The target is a DUF3783 domain-containing protein from Ruthenibacterium.

Target sequence: MKAHITSTPPTALCYGVSDDVKAVLREQEIVMKEIRPDELGCEVGSFLGRGRTRTGAPAVPPTESLLLMADFSRAQMNRLLDALRAAQAAVDFKAVLTPTNRDWTVADLMKELARERAAMQGRVEA

Starting minibinder sequence: QTLKERLYKKIVKKLNKYEKENGVSVGGDYVMAFNVIEEDGKRYLTADLYLPDGSELKAKVEIQ

This is the structural model for those sequences.
Amino acid sequence: MKAHITSTPPTALCYGVSDDVKAVLREQEIVMKEIRPDELGCEVGSFLGRGRTRTGAPAVPPTESLLLMADFSRAQMNRLLDALRAAQAAVDFKAVLTPTNRDWTVADLMKELARERAAMQGRVEA
Amino acid sequence: QTLKERLYKKIVKKLNKYEKENGVSVGGDYVMAFNVIEEDGKRYLTADLYLPDGSELKAKVEIQ
Repeated sequence: MKAHITSTPPTALCYGVSDDVKAVLREQEIVMKEIRPDELGCEVGSFLGRGRTRTGAPAVPPTESLLLMADFSRAQMNRLLDALRAAQAAVDFKAVLTPTNRDWTVADLMKELARERAAMQGRVEA
Repeated sequence: QTLKERLYKKIVKKLNKYEKENGVSVGGDYVMAFNVIEEDGKRYLTADLYLPDGSELKAKVEIQ
């Protein structure tokens, strides 16, 4: 009989990221899970073993890239960000998985990140 | 248009202050954490920005 409590490893959920980003994730030994365009209607948590919730994917998938960090410590996050910067591996949207956004679809999460980005860009253009 | 828009305006103000005080430009080089929390029996919509130097900026708005 075997009962174990294991730590949850850091996992990167990725949509539309470059090979440079993938190489950095491999070098950091981060578990990577790729989100396909036809999976954008799935809840974020379904990629972490919570089962799959199927919803309609958007007719025109986003062109922006996403790096969504699940179960990262602050030190793990900072090391990844430093490595991405050193490799000049660009990602449009970087976010942390939270209890709130876990239940959103990936498409809805990306819409919200775009709204946030627009608010940030508005401050520059004013 | 409303609760989230107010939240984003608050976090933008904090980022502007941070950049002015530190003489830097962060650009898009941050990580966003969007959440709901409870403090003192009230619920809040929160935004945290994790910045390149390891610091963070926080904003919240009450959910009524």

All the structures and binding effects described here are computed predictions, and none has been measured.

The first candidate carries the binder mutations Met32→Asp + Glu56→Tyr, and their predicted effect on binding is strongly unfavorable. Met32, in the binder's first strand, pairs its backbone with target Lys94 and Val96 and rests against Leu113 and Glu116. Aspartate keeps the pairing but brings a negative charge up to Glu116, which probably repels it. In the third strand, tyrosine reduces a salt bridge with target Arg74 to a glancing contact, and the binder as a whole shifts. Either mutation could contribute, and the starting design remains the reference, the best so far.

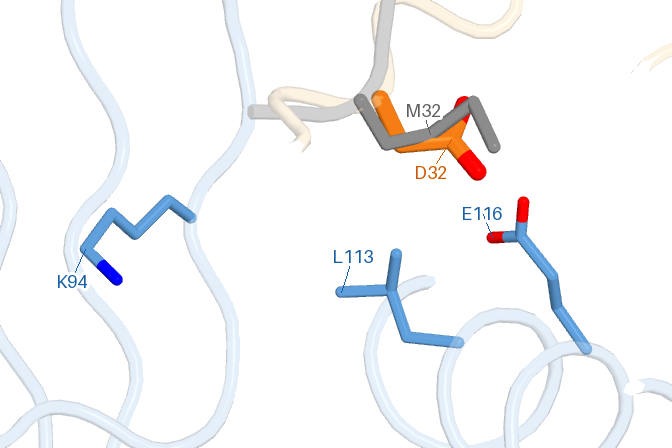
Met32→Asp, with the old side chain in gray, the new one in orange, and target Lys94, Leu113 and Glu116 in blue. In every panel, a dashed line is a polar contact in that particular model; the description keeps to bonds found in a majority of the models.

The computed binding call for Gly27→Ser + Tyr30→Arg is a loss. Both sit in the loop before the first strand, where Tyr30 hydrogen-bonds to target Glu116 and Arg117 and leans on Met120. Arginine forms a salt bridge with Glu116 but gives up the bond to Arg117, while the new serine only grazes Met120. Binder Leu49 also loses touch with that methionine, so the added charge pair apparently cannot cover the costs.

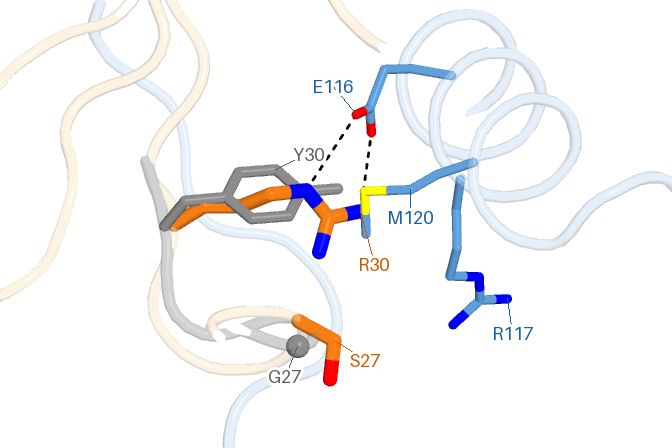
Gly27→Ser + Tyr30→Arg beside target Glu116, Arg117 and Met120.

Predicted affinity for the Tyr50→Leu variant goes down sharply. From the second strand, the tyrosine lies across target Arg74, Met77 and Val96, whereas leucine reaches Met77 and Leu81. Distant contacts change too: binder Met32 gains target Met120, but the binder's helix loses contacts with Ala119 and Met120, and its Tyr30 no longer hydrogen-bonds to target Glu116. I suspect the broad ring helps seat the whole binder.

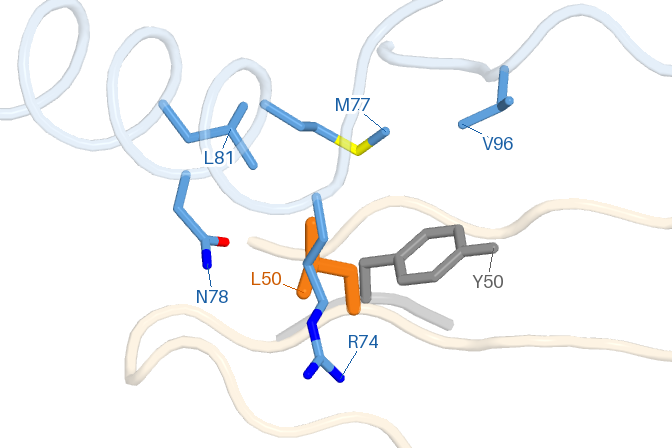
Tyr50→Leu among target Arg74, Met77, Asn78, Leu81 and Val96.

If I had to sum up the prediction for Lys4→Phe + Glu56→Gln in a word, it would be neutral. Near the start of the binder's helix, phenylalanine gives up lysine's salt bridge to target Glu112 but still touches that residue and adds Trp104. Glutamine holds target Arg74 by a hydrogen bond in place of a salt bridge. The new contacts may offset the old, or neither charge pair may matter much.

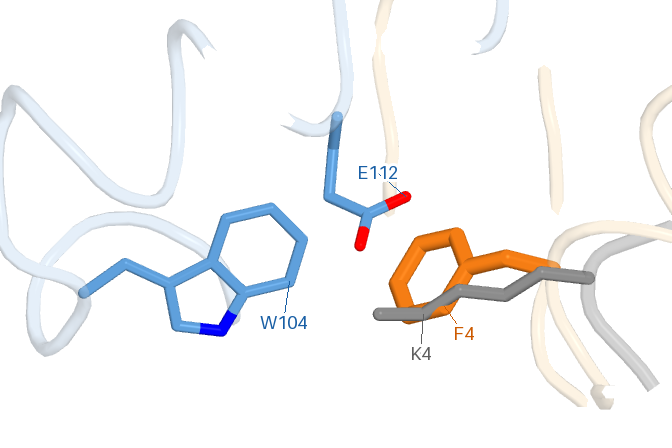
Lys4→Phe next to target Trp104 and Glu112.

For binding to the target, Lys4→Arg + Leu49→Arg is predicted to be harmful. Arg4 keeps the salt bridge to target Glu112 and adds contact with Trp104. In the second strand, Arg49 trades leucine's hydrophobic contact with target Met120 for a salt bridge to Glu116. That trade looks the likelier culprit, since partly burying a charge is costly, but this pair cannot settle it.

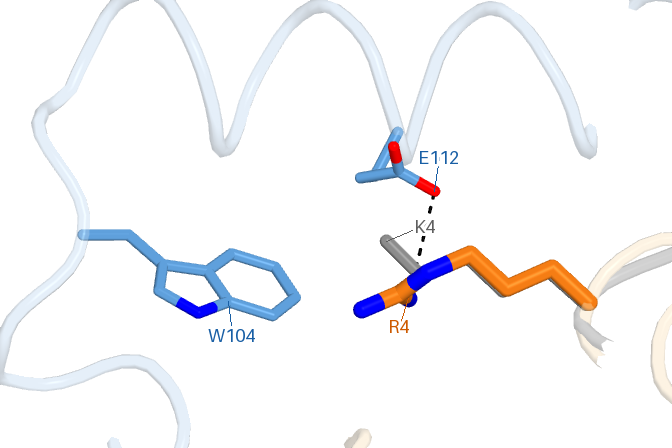
Lys4→Arg with target Trp104 and Glu112.

Val12→Ala has a favorable effect on modelled binding. Valine, on the binder's helix, touches target Ala119 and Met120, while alanine touches Met120 and Arg123. The smaller side chain may let the two helices settle together more comfortably, and alanine is also a better helix former than the β-branched valine. This candidate becomes the reference.

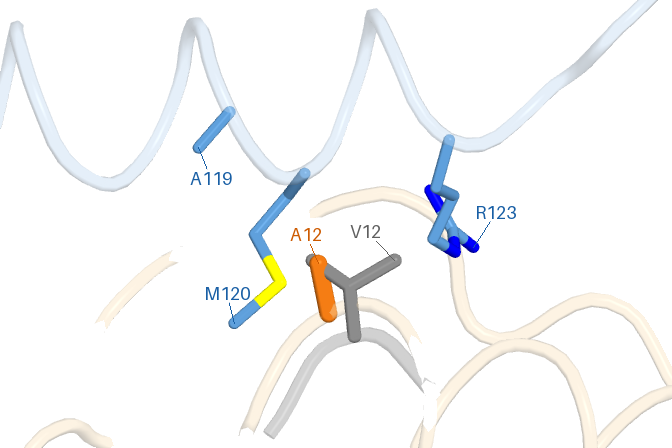
Val12→Ala facing target Ala119, Met120 and Arg123.

For Asn16→Ala + Gly54→Glu, the computed call is a gain. Shortening helix residue 16 leaves it just brushing target Arg123. In the third strand, Glu54 retains glycine's backbone hydrogen bond to target Arg74 and adds contact with Asn78, although it approaches the like-charged Asp82. Elsewhere, binder Ala12 and Tyr30 gain packing against target Ala119 and Arg117 respectively, while binder Asp29 loses a salt bridge to target Lys94. I cannot divide the credit from this comparison, and both mutations pass into the reference.

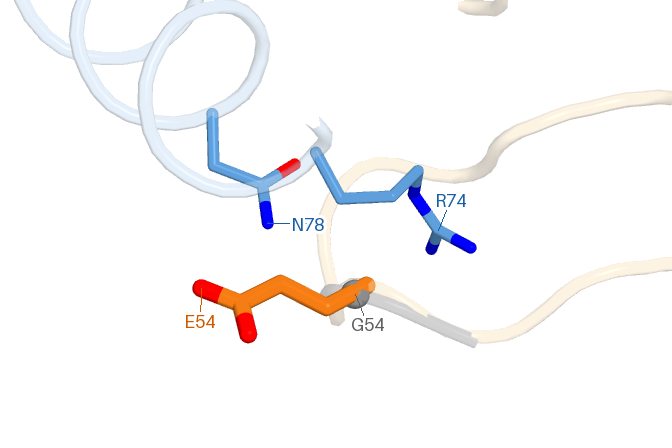
Gly54→Glu near target Arg74 and Asn78.

With Lys4→Arg + Met32→Ser, predicted affinity goes up. Here Arg4 leaves target Glu112 and lies against Trp104. Ser32 preserves the backbone pairing and replaces methionine's packing with a hydrogen bond to target Glu116, a plausible match between a small neutral donor and a carboxylate. Binder Ile11 moves from target Met120 to Glu116, which also gains binder Phe34 as a neighbor and loses Tyr30. The benefit may come from this whole rearrangement, and both mutations are carried forward.

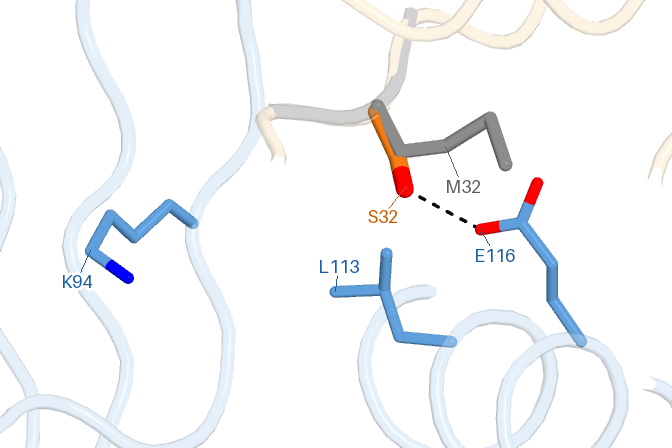
Met32→Ser alongside target Lys94, Leu113 and Glu116.

In a word, the prediction for Lys13→Tyr + Ser55→Glu is neutral. On the helix, Lys13 touches target Val124, whereas tyrosine finds no lasting partner. In the third strand, previously unengaged position 55 gains a backbone hydrogen bond to target Arg74, as neighboring Glu54 withdraws from target Asn78 and Asp82. Binder Gly28 also picks up a backbone hydrogen bond to target Lys94. These exchanges seem to balance, and the reference stands.

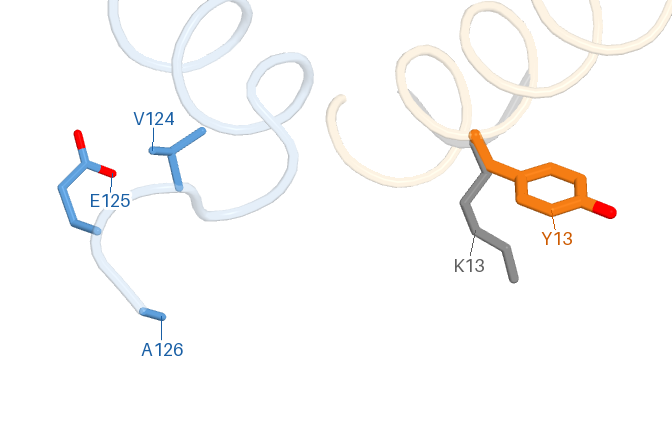
Lys13→Tyr with target Val124, Glu125 and Ala126.

Phe34→Glu + Leu49→Arg is expected to be very harmful to binding. Phe34, in the first strand, nestles among target Trp104, Leu109, Glu112, Leu113 and Glu116. Glutamate keeps the backbone bond to target Thr98 but abandons that pocket for Thr100, understandably for a charged group facing a hydrophobic site edged with acids. Binder Asn35 and Val36 lose their hydrogen bonds to Thr100 as well. Arg49 again swaps target Met120 for a salt bridge with Glu116, so the missing ring may not explain all the damage.

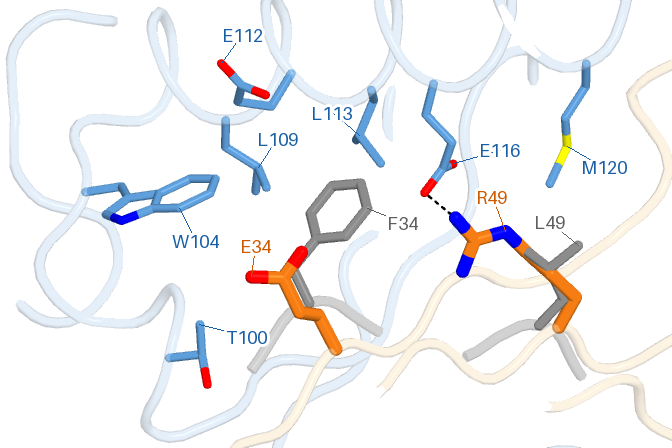
Phe34→Glu + Leu49→Arg amid target Thr100, Trp104, Leu109, Glu112, Leu113, Glu116 and Met120.

The modelled effect of Val36→Thr + Tyr50→Phe is neutral for binding. In the first strand, threonine keeps valine's backbone hydrogen bond to target Thr100 and turns a packing contact into a polar one. Phenylalanine covers target Arg74, Met77 and Val96 just as tyrosine does. Set beside the leucine result, this suggests that the ring at position 50 matters more than its hydroxyl. Neither mutation is kept.

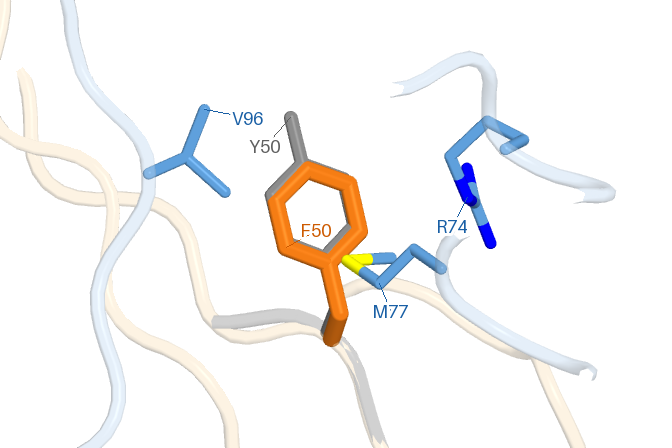
Tyr50→Phe against target Arg74, Met77 and Val96.

The binding call for Glu56→Ile is no predicted change. Isoleucine still lies against target Arg74 but cannot form the salt bridge. Binder Tyr50 slips off target Val96, and binder Glu54 moves clear of target Asp82. The charge pair with Arg74 therefore looks dispensable, consistent with the earlier glutamine candidate.

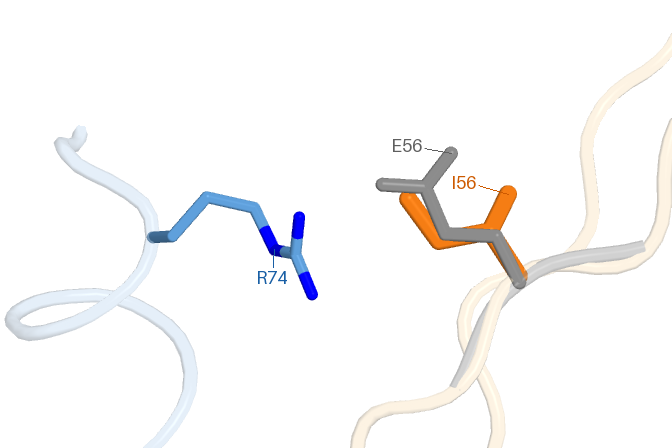
Glu56→Ile beside target Arg74.

Predicted affinity for Arg4→Lys + Glu5→Asp stays about the same. The restored lysine leaves target Trp104 and recovers its salt bridge with Glu112. Next to it on the helix, Asp5 pairs with target Arg115, which the glutamate hardly reaches. These probably exposed charge pairs bring no net advantage, so the reference is unchanged.

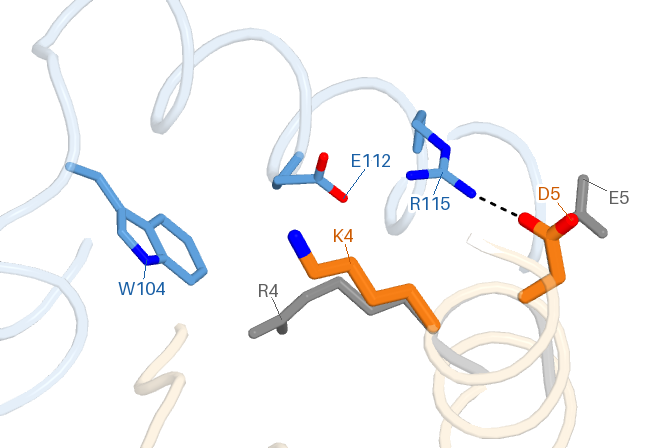
Arg4→Lys + Glu5→Asp opposite target Trp104, Glu112 and Arg115.

My word for the computed result of Glu5→Asp alone is neutral. The glutamate's faint contact with target Arg115 gives way to no consistent contact at all. The aspartate's salt bridge thus seems to depend on having lysine at binder position 4, and the reference keeps Glu5.

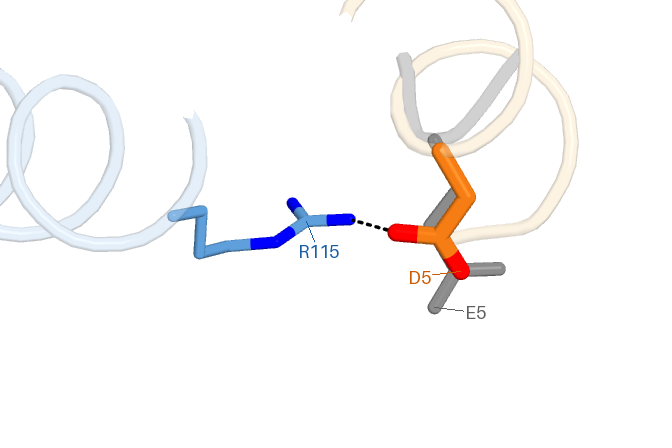
Glu5→Asp with target Arg115.

For binding to the target, Ser32→Lys + Phe34→Ile is predicted to be severely harmful. The binder cannot be placed reliably, so there are no new contacts to interpret. Lysine may be too long for the space where serine bonds to target Glu116, and isoleucine may fill the pocket by Trp104 poorly. Both ideas are inferences from the reference structure.

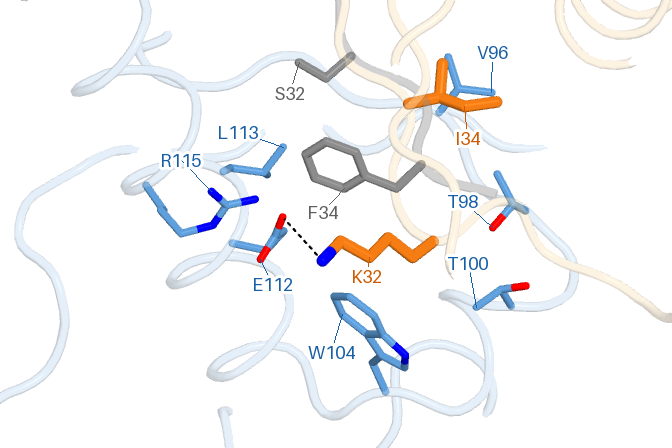
Ser32→Lys + Phe34→Ile with target Val96, Thr98, Thr100, Trp104, Glu112, Leu113 and Arg115.

The reversion Glu54→Gly has a neutral effect on predicted binding. The backbone hydrogen bond to target Arg74 survives, while both the contact with Asn78 and the close approach to Asp82 disappear, perhaps cancelling out. This points to Asn16→Ala as the likelier source of the earlier paired gain, although the binder has changed elsewhere since then. Glu54 stays in the reference.

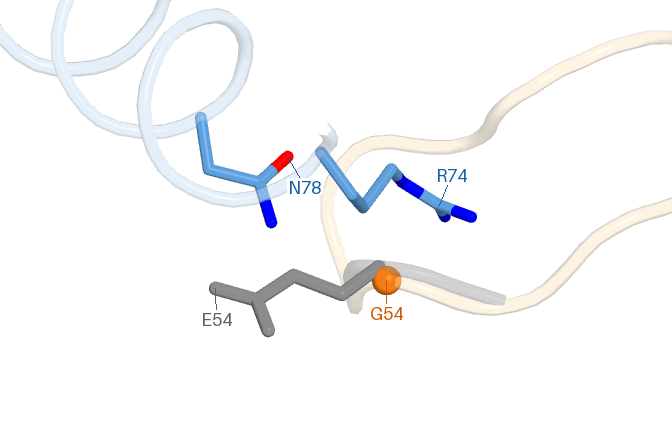
Glu54→Gly next to target Arg74 and Asn78.

The best design overall carries Lys4→Arg + Val12→Ala + Asn16→Ala + Met32→Ser + Gly54→Glu. It is predicted to bind far better than the start, and its interface is modelled with confidence.

Final sequence: QTLRERLYKKIAKKLAKYEKENGVSVGGDYVSAFNVIEEDGKRYLTADLYLPDESELKAKVEIQ

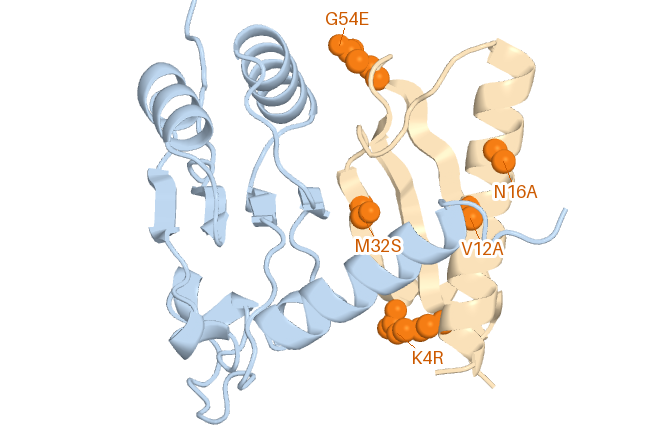
The whole final complex, with the target in pale blue, the binder in pale orange, and side chains that differ from the start as orange spheres.

What the predictions favor against this target is a binder strand whose backbone, at positions 32, 34 and 36, hydrogen-bonds along target Lys94, Val96, Thr98 and Thr100. Aromatic rings appear to anchor the binder, with Phe34 in the pocket by target Trp104 and Leu113, and tyrosine or phenylalanine at 50 over target Met77. Binder Val31, never varied, occupies the hydrophobic patch around target Met69 and Leu81. The preferred design also has a small hydrogen-bond donor at 32, alanines at helix positions 12 and 16, and Leu15, Tyr30 and Leu49 gathered around target Met120.

The predictions argue against leucine at binder position 50 and, with the caution due to paired mutations, against losing the ring at 34 or placing charges at 30, 32, 34 or 49. Positions 4, 5, 54 and 56 are more forgiving, and extra salt bridges show no clear benefit, so the modelled preference is for keeping the strand pairing and close hydrophobic fit intact.